User: The target is a putative lactoylglutathione lyase from Bifidobacterium, possibly one domain of it, and the binder is a 68-residue minibinder. What does the site look like?
Target: MIDHLTLHVRDVARSVAFYSAALEPLCYMVKAHHEPTLGLGARDGTAHADFYLSPAPGGACPPPTHIAFRARDRAQVRAFHRAALAAGGTDNGAPGPRPYHPGYYAAFVLDPDGNNIEAVTDWSHPVDPRGASDPGNPVPAMDRAAATAGATTES
Starting binder: QRPFSIVNAVRGWPPATLERFSDENLALFYNAVEEKRGTGRFSDAEVDEALRRLLAAREARREAARRQ

Structure prediction before any mutation:
């Protein structure tokens, strides 16, 4: 299993804004801040990040690459596509089945630097919506968001 | 090109961009910005501007949520 990936980008602030919005439906959030880099990871209650954004060395962005993020289900694939487009990404393949192998369902959006970003459900057998739970983070409640906001400066 | 800094990012993002961050991320950014105070890289005015923008984004999100 990959522990983390670093993507080199032309503008870290721009890419942070894009990926924070695009990957939110996949339960990702900003987790780590180590200037000049910033890391995203799953909402799992930890500080662990597995997807880092770093400035391109010497200002020269490498050729575009392809990255696929695992989605829990087809609804997350569709939500990723909507969120990434709303964040300013370029459509590169609407949500739908792909002939790559059975059950493959994916969507593709180009990020601000032209990297091909995919969300894909891992298909091999049906997930029972009532009998199986997502082992990732629970969806944050508004009271959890308020508790996090309580870390802001107070007089 | 200048290296990434959370202070400069928050100061540069449009309000609409700031409002798309989750409340958890706005709080994370708030703490990250405050940690830059007194390090010699940013004036108190630059830090305070970034903090005000984060608080304004949080308030705008809360107001939007009340309207549904």
């Amino acid at each position: 299993m990959i522990d983390h990936l670093t993507l080199h980008v032309r503008d870290v602030a721009r890419s942070v804004a894009f990926y924070s919005a695009a990957l939110e439906p996949l339960c990702y959030m900003v987790k780590a801040h180590h200037e000049p880099t910033l890391g995203l990871g799953a909402r799992d209650g930890t500080a662990h990040a597995d997807f880092y954004l770093s400035p391109a060395p010497g200002g020269a962005c490498p050729p575009p690459t392809h990255i696929a993020f695992r989605a829990r289900d087809r609804a997350q694939v569709r939500a990723f596509h909507r969120a990434a487009l709303a964040a300013g990404g370029t459509d590169n393949g609407a949500p739908g089945p792909r002939p790559y192998h059975p059950g493959y369902y994916a969507a593709f959006v180009l990020d601000p630097d032209g990297n091909n970003i995919e969300a894909v459900t891992d298909w091999s057998h049906p997930v029972d919506p009532r009998g199986a739970s997502d082992p990732g983070n629970p969806v944050p409640a508004m009271d959890r968001a308020a508790a996090t906001a309580g870390a802001t400066t107070e007089s | 090109q200048r290296p990434f800094s959370i202070v400069n990012a928050v100061r540069g993002w449009p309000p609409a961009t700031l409002e798309r961050f989750s409340d958890e991320n706005l709080a994370l950014f708030y703490n990250a910005v405050e940690e830059k105070r007194g390090t010699g890289r940013f004036s108190d005015a630059e830090v305070d501007e970034a903090l005000r923008r984060l608080l304004a984004a949080r308030e705008a999100r809360r107001e939007a949520a009340r309207r549904q």

Advisor: The site is mostly greasy with a few polar spots. It combines a helix face (V12 to E24), a strand (M29 to H33, with L38 nearby), loop residues E35, P36 and R43, the pair A86 and A87, and a loop from N137 to D143. The starting binder places F4, W13 and F21 against the helix face and runs its helix 3 along the strand. Poses and binding effects alike are computed; the effects are plausible, but nobody has measured them. A substitution joins the running best only when it is predicted to improve binding; otherwise it is dropped.

User: Round 1 changes two helix 3 positions. True or false: relative to the starting design, E24Q + K36Y would favor binding to the target.

Advisor: True, by prediction, and plainly so; both join the running best. E24 and K36 formed salt bridges with the target's R43 and E35. Q24 instead packs on the target's M29 and V139 and hydrogen-bonds to the backbone of P138, while Y36 packs on H33 and hydrogen-bonds to E35. Perhaps the added packing outweighs the lost charge pairs, but the two changes can't be separated.

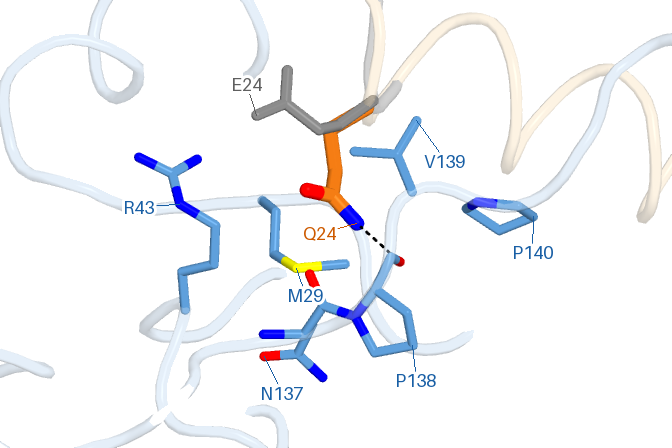
Close-up of E24Q, old side chain gray and new one orange, with the target's M29, R43, N137, P138, V139 and P140 in blue. In every panel, a dashed line is a polar contact in that particular model; a bond that most other predictions lack is treated as absent in the text.

User: Round 2 goes to helix 4. Is the R58E variant a stronger binder?

Advisor: No, it's predicted to be a much weaker one. R58 packs on the target's M142, and E58 makes no steady contact with the target. The shorter, oppositely charged side chain probably can't replace that packing.

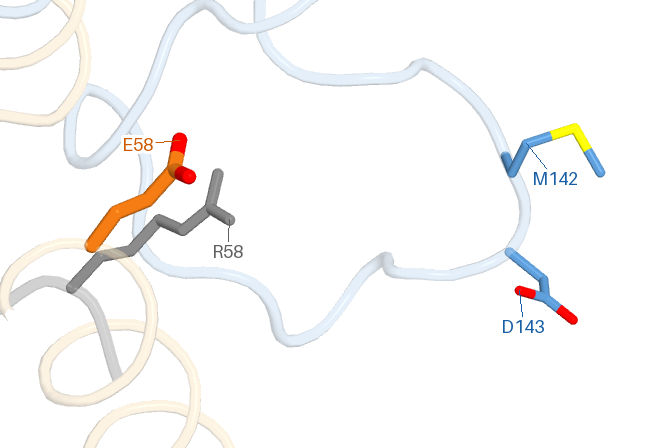
Close-up of R58E with the target's M142 and D143.

User: Round 3, in the N-terminal loop: does P3W make the binder bind the target better?

Advisor: No, predicted binding gets worse. That is surprising from the contacts: P3 touches nothing steadily, whereas W3 packs on the target's E35 and P36 and hydrogen-bonds to E35. The contacts don't explain the loss, so a new contact is no guarantee of a gain.

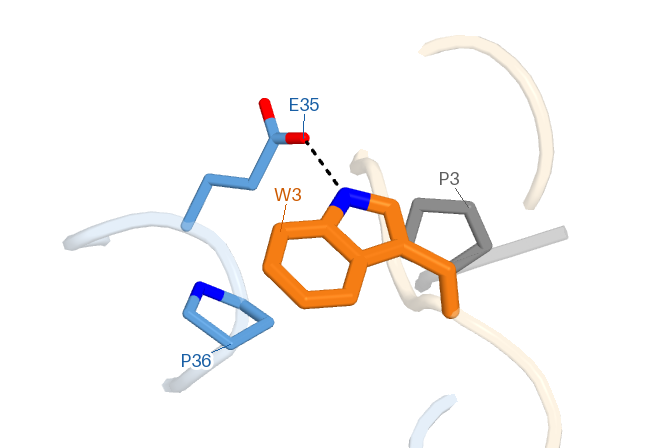
Close-up of P3W with the target's E35 and P36.

User: Round 4 pairs a helix 2 change with a helix 3 change. Does R20Y + Y30W leave binding intact?

Advisor: No, the pair is predicted to impair it badly. R20 only grazes the target's A21, A86 and A87 here, and Y20 packs on A21 and A86. Y30 packs on M142 and A145 and hydrogen-bonds to the backbone of M142; W30 packs on M142 and A147 without that bond. Losing it may hurt, though the pair doesn't show which change matters.

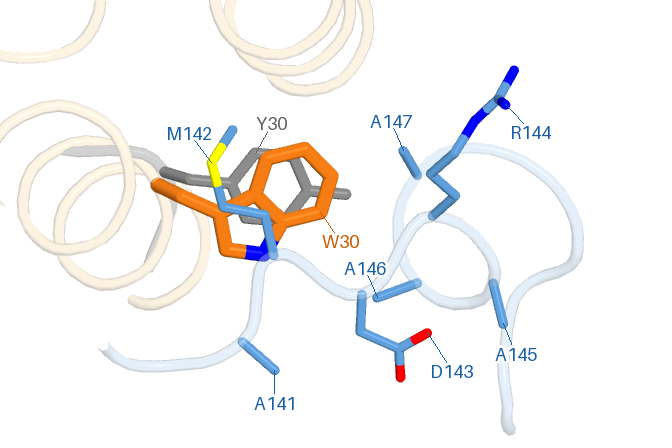
Close-up of Y30W with the target's A141 to A147.

User: Round 5 is back in helix 3. If N25W went into the binder, would the complex with the target be more or less stable?

Advisor: Much less stable, according to the prediction. N25 hydrogen-bonds to the backbone of the target's S20 and V30. W25 packs on S20, V30 and L40 but makes neither bond, and the whole pose shifts. The bulky indole likely doesn't fit where a small polar side chain did.

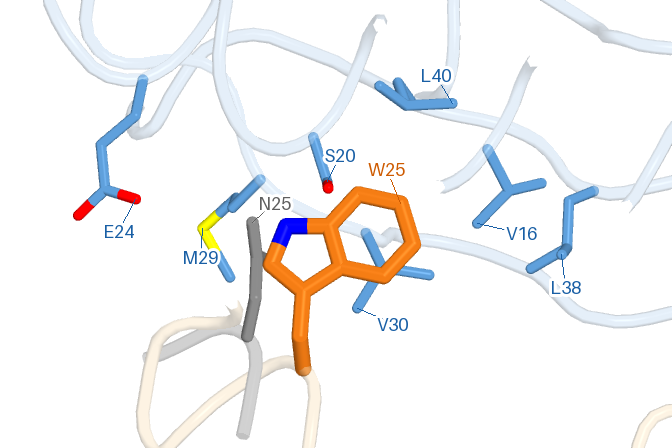
Close-up of N25W with the target's V16, S20, E24, M29, V30, L38 and L40.

User: Round 6, near the N-terminus. Choose one label for F4L: beneficial, detrimental or neutral.

Advisor: Detrimental, and strongly, in the model. F4 packs on the target's V12, A13, V16, H33, P36, T37 and L38. L4 keeps V12, A13, P36 and L38 but loses the rest. A smaller side chain without an aromatic ring probably fills this pocket less well.

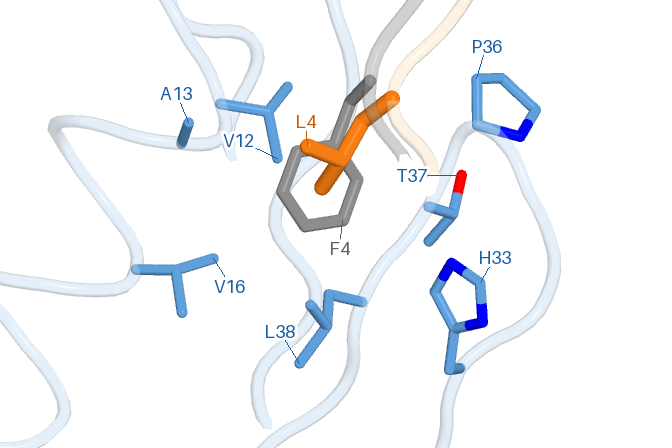
Close-up of F4L with the target's V12, A13, V16, H33, P36, T37 and L38.

User: Round 7 takes two helix 3 residues together. True or false: relative to the running best, A27M + Y30L would favor binding.

Advisor: False; it is predicted to disfavor binding. A27 packs on the target's P140 and M142, and Y30 packs on M142 and A145 and hydrogen-bonds to M142's backbone. Neither M27 nor L30 holds a steady contact, and the pose shifts. L30 can't make that side-chain hydrogen bond, but the blame can't be divided between the two.

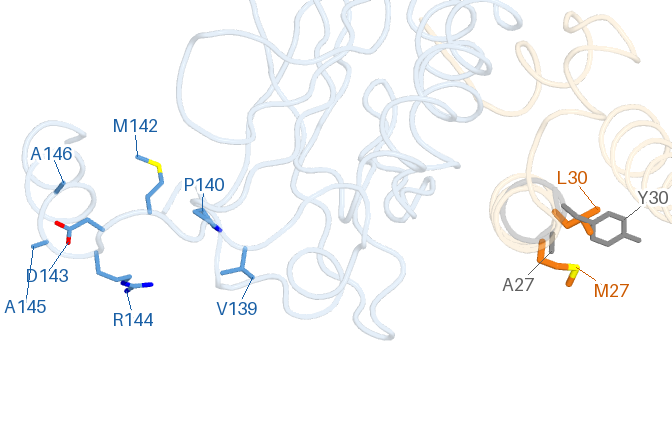
Close-up of Y30L and A27M with the target's V139, P140 and M142 to A146.

User: Round 8 joins a helix 1 change to one in helix 3. Is the I6Y + Q24R variant a stronger binder?

Advisor: No, it's a weaker binder by prediction. I6 packs on the target's H33 and bonds to it through its own backbone; Y6 packs on L38 instead. R24 still packs on M29 and V139, and hydrogen-bonds to the backbone of N137 rather than P138, but it brings a positive charge close to the target's R43. That repulsion may contribute, as may the change at I6.

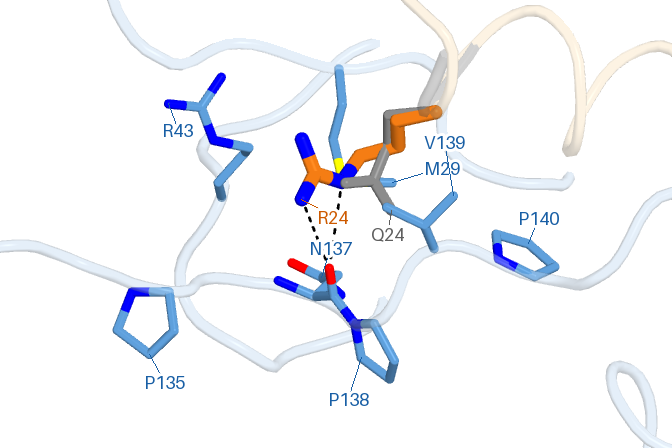
Close-up of Q24R with the target's M29, R43, P135, N137, P138, V139 and P140.

User: Round 9 returns to the N-terminal loop: does F4I make the binder bind better?

Advisor: No, predicted binding is far worse. The model gives no pose reliable enough to read I4's contacts, so it can't show which of F4's many contacts survive. Isoleucine, like leucine, is smaller than phenylalanine and lacks its ring, which may be the problem.

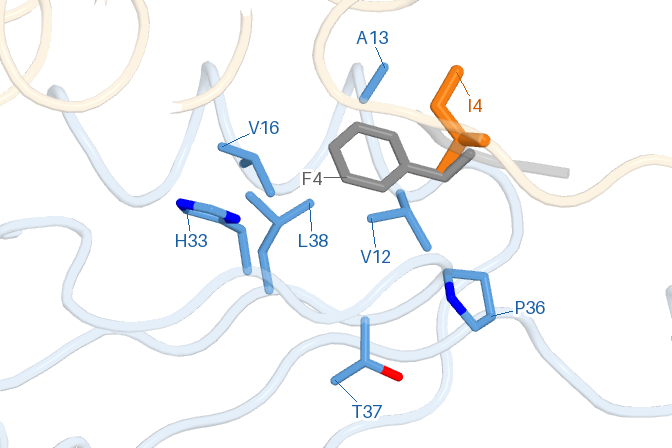
Close-up of F4I with the target's V12, A13, V16, H33, P36, T37 and L38.

User: Round 10, mid-helix 3: does L28Y leave binding intact?

Advisor: Yes, and it is predicted to improve it by a large margin, so Y28 joins the running best. L28 packs on the target's M29 and V30. Y28 packs on V30, K31, A32 and H33, and hydrogen-bonds to H33 and to the backbone of A32 and H33. Tyrosine probably suits this strand because it offers both an aromatic face and a polar hydroxyl.

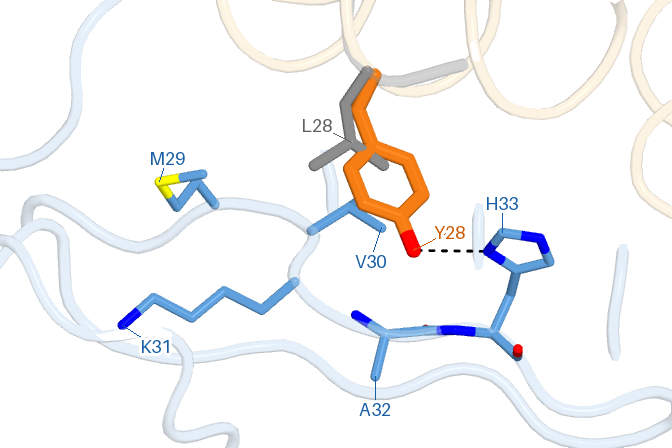
Close-up of L28Y with the target's M29, V30, K31, A32 and H33.

User: Round 11 takes helix 2 alone. With R20I in the binder, would the complex be more or less stable?

Advisor: Less stable, the model expects. In this running best, R20 packs on the target's A86 and A87 and hydrogen-bonds to A86's backbone. I20 packs on A21 and A87, and being nonpolar it can't make that bond, a likely part of the cost.

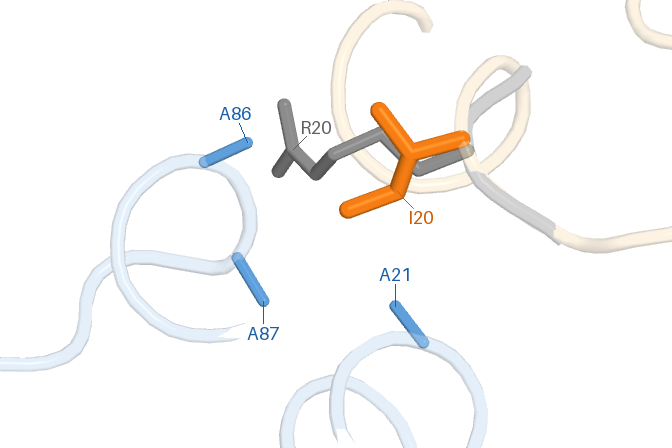
Close-up of R20I with the target's A21, A86 and A87.

User: Round 12 changes two neighbors in helix 3. Choose one label for Y28Q + F29V: beneficial, detrimental or neutral.

Advisor: Detrimental, with a large predicted loss. Q28 packs on the target's M29 and V30 but has none of Y28's hydrogen bonds. V29 keeps F29's packing on V30 and loses V16. The pose shifts too. Both changes remove an aromatic ring, which may matter, but their effects can't be told apart.

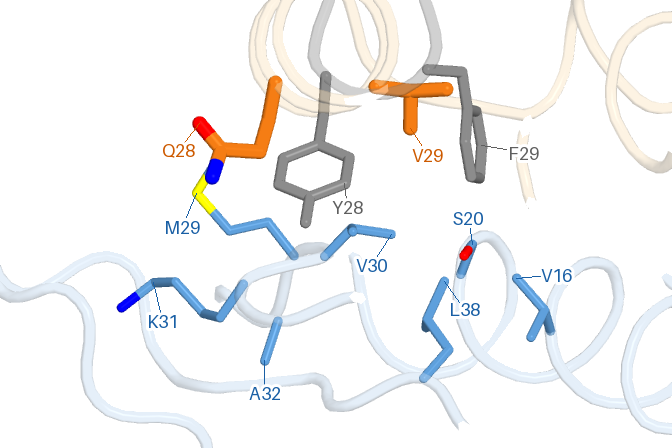
Close-up of Y28Q and F29V with the target's V16, S20, M29, V30, K31, A32 and L38.

User: Round 13 shortens a helix 3 side chain. True or false: relative to the running best, N25S would favor binding.

Advisor: False; it is predicted to disfavor binding strongly. S25 keeps the packing on the target's V30 and the hydrogen bond to its backbone, but loses the bond to S20's backbone. N25W lost that bond as well, so it may be important.

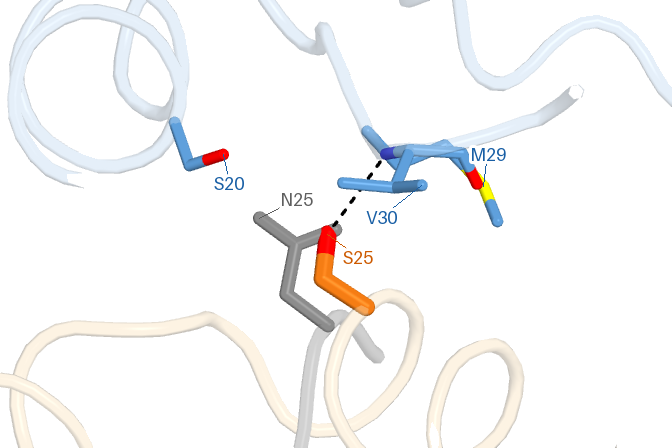
Close-up of N25S with the target's S20, M29 and V30.

User: Round 14 repeats F4I, now with Y28 present. Is this variant a stronger binder?

Advisor: No, it's predicted to be a far weaker one. This time the pose is readable: I4 packs on the target's V12, A13 and P36 but loses V16 and L38. As with leucine, the smaller, ringless side chain seems to cover less of the pocket.

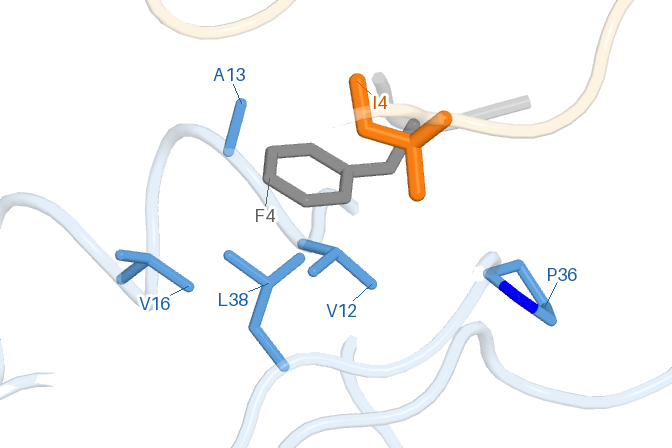
Close-up of F4I with the target's V12, A13, V16, P36 and L38.

User: Round 15 pairs helix 2 and helix 3 again: does R20F + Y30M make the binder bind better?

Advisor: No, it is expected to bind worse. F20 still packs on the target's A86 but loses A87 and the hydrogen bond to A86's backbone. M30 has no steady contact, whereas Y30 packs on M142 and bonds to its backbone. Lost polar contacts at both positions are a plausible cause, with neither singled out.

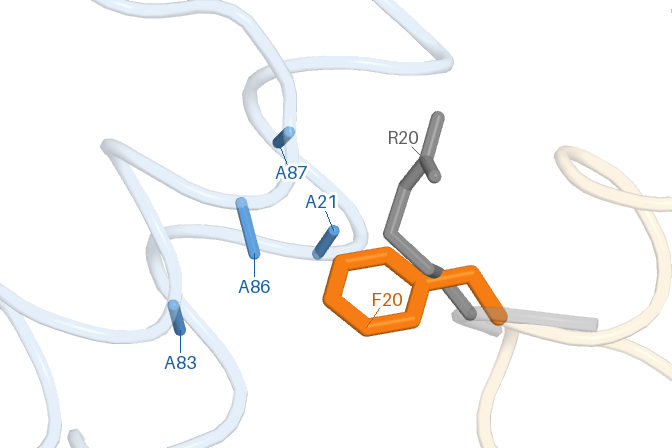
Close-up of R20F with the target's A21, A83, A86 and A87.

User: Round 16 combines a loop position with the end of helix 3. Does F21Y + Y36M leave binding intact?

Advisor: No, the prediction has it badly impaired. Y21 packs on the target's A17 and S20 just as F21 does. M36 still packs on E35 but can't hydrogen-bond to it as Y36 does. That makes Y36M the likelier culprit, though the pair doesn't prove it.

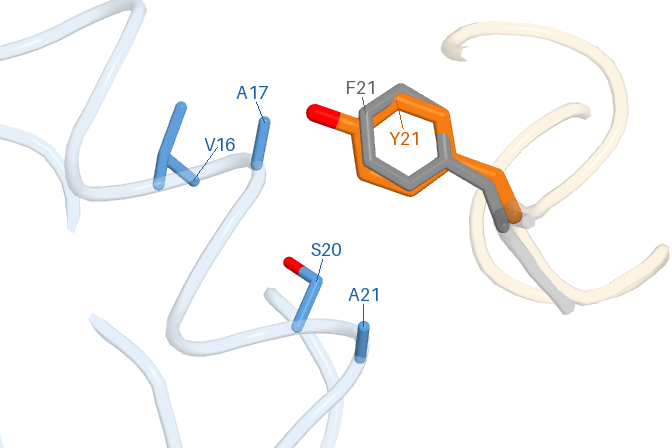
Close-up of F21Y with the target's V16, A17, S20 and A21.

User: Round 17 trims the start of helix 3. If Q24S went in, would the complex be more or less stable?

Advisor: About equally stable, by prediction, so the running best keeps Q24. Q24 packs on the target's M29 and V139 and hydrogen-bonds to the backbone of N137 and P138; S24 only brushes M29, R43 and V139. Those contacts apparently add little here.

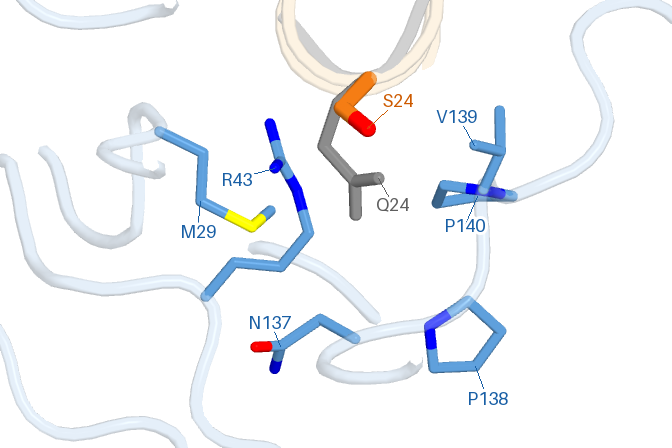
Close-up of Q24S with the target's M29, R43, N137, P138, V139 and P140.

User: Round 18 puts a charge in mid-helix 3. Choose one label for Y28E: beneficial, detrimental or neutral.

Advisor: Detrimental, again by a large predicted margin. E28 has only a faint contact with the target's K31, so Y28's packing and hydrogen bonds along the strand are gone, and the pose shifts. Glutamate has no aromatic ring to lay against the strand, which probably costs more than its charge gains near K31.

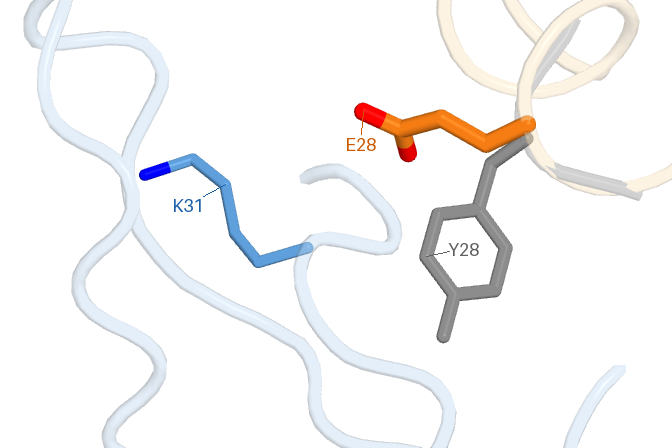
Close-up of Y28E with the target's K31.

User: Which design is the overall best?

Advisor: The one from round 10, carrying E24Q, K36Y and L28Y. It is predicted to bind far better than the starting design.
Final binder: QRPFSIVNAVRGWPPATLERFSDQNLAYFYNAVEEYRGTGRFSDAEVDEALRRLLAAREARREAARRQ

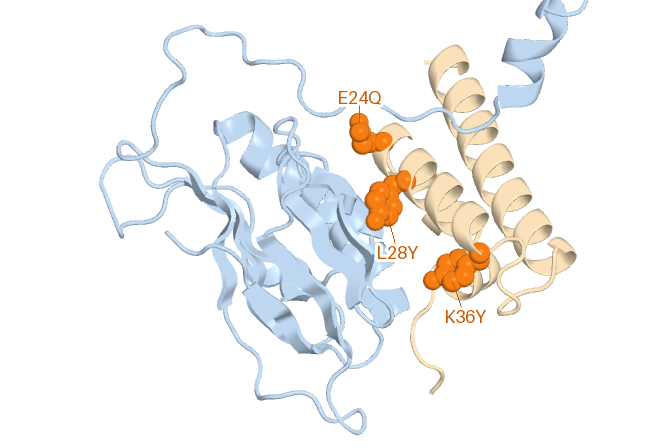
The whole final complex, target pale blue and binder pale orange, with the side chains that differ from the start as orange spheres.

User: So what does this target want from a binder?

Advisor: Above all, the predictions favor a tyrosine at 28, which both packs and hydrogen-bonds along the target's strand from V30 to H33; leucine is much weaker there, and glutamate fails. They favor phenylalanine at 4, in the pocket around V12, A13 and V16, where leucine and isoleucine both fall short. Position 25 wants asparagine, since neither a smaller serine nor a bulky tryptophan keeps its bond to S20's backbone.

At the edges, R58 is favored over glutamate against M142, and R20 over isoleucine beside A86. Y30 and Y36 look valuable for pairing an aromatic ring with a hydrogen bond, to M142's backbone and to the target's E35, but they were only ever changed alongside other residues, so that stays tentative. Position 24 is forgiving: serine does about as well as glutamine, while arginine near the target's R43 looks risky, though it was tried only together with I6Y.

What to avoid, then, is swapping the key aromatics for smaller or charged side chains, crowding position 25, and trusting added contacts by themselves, as P3W shows.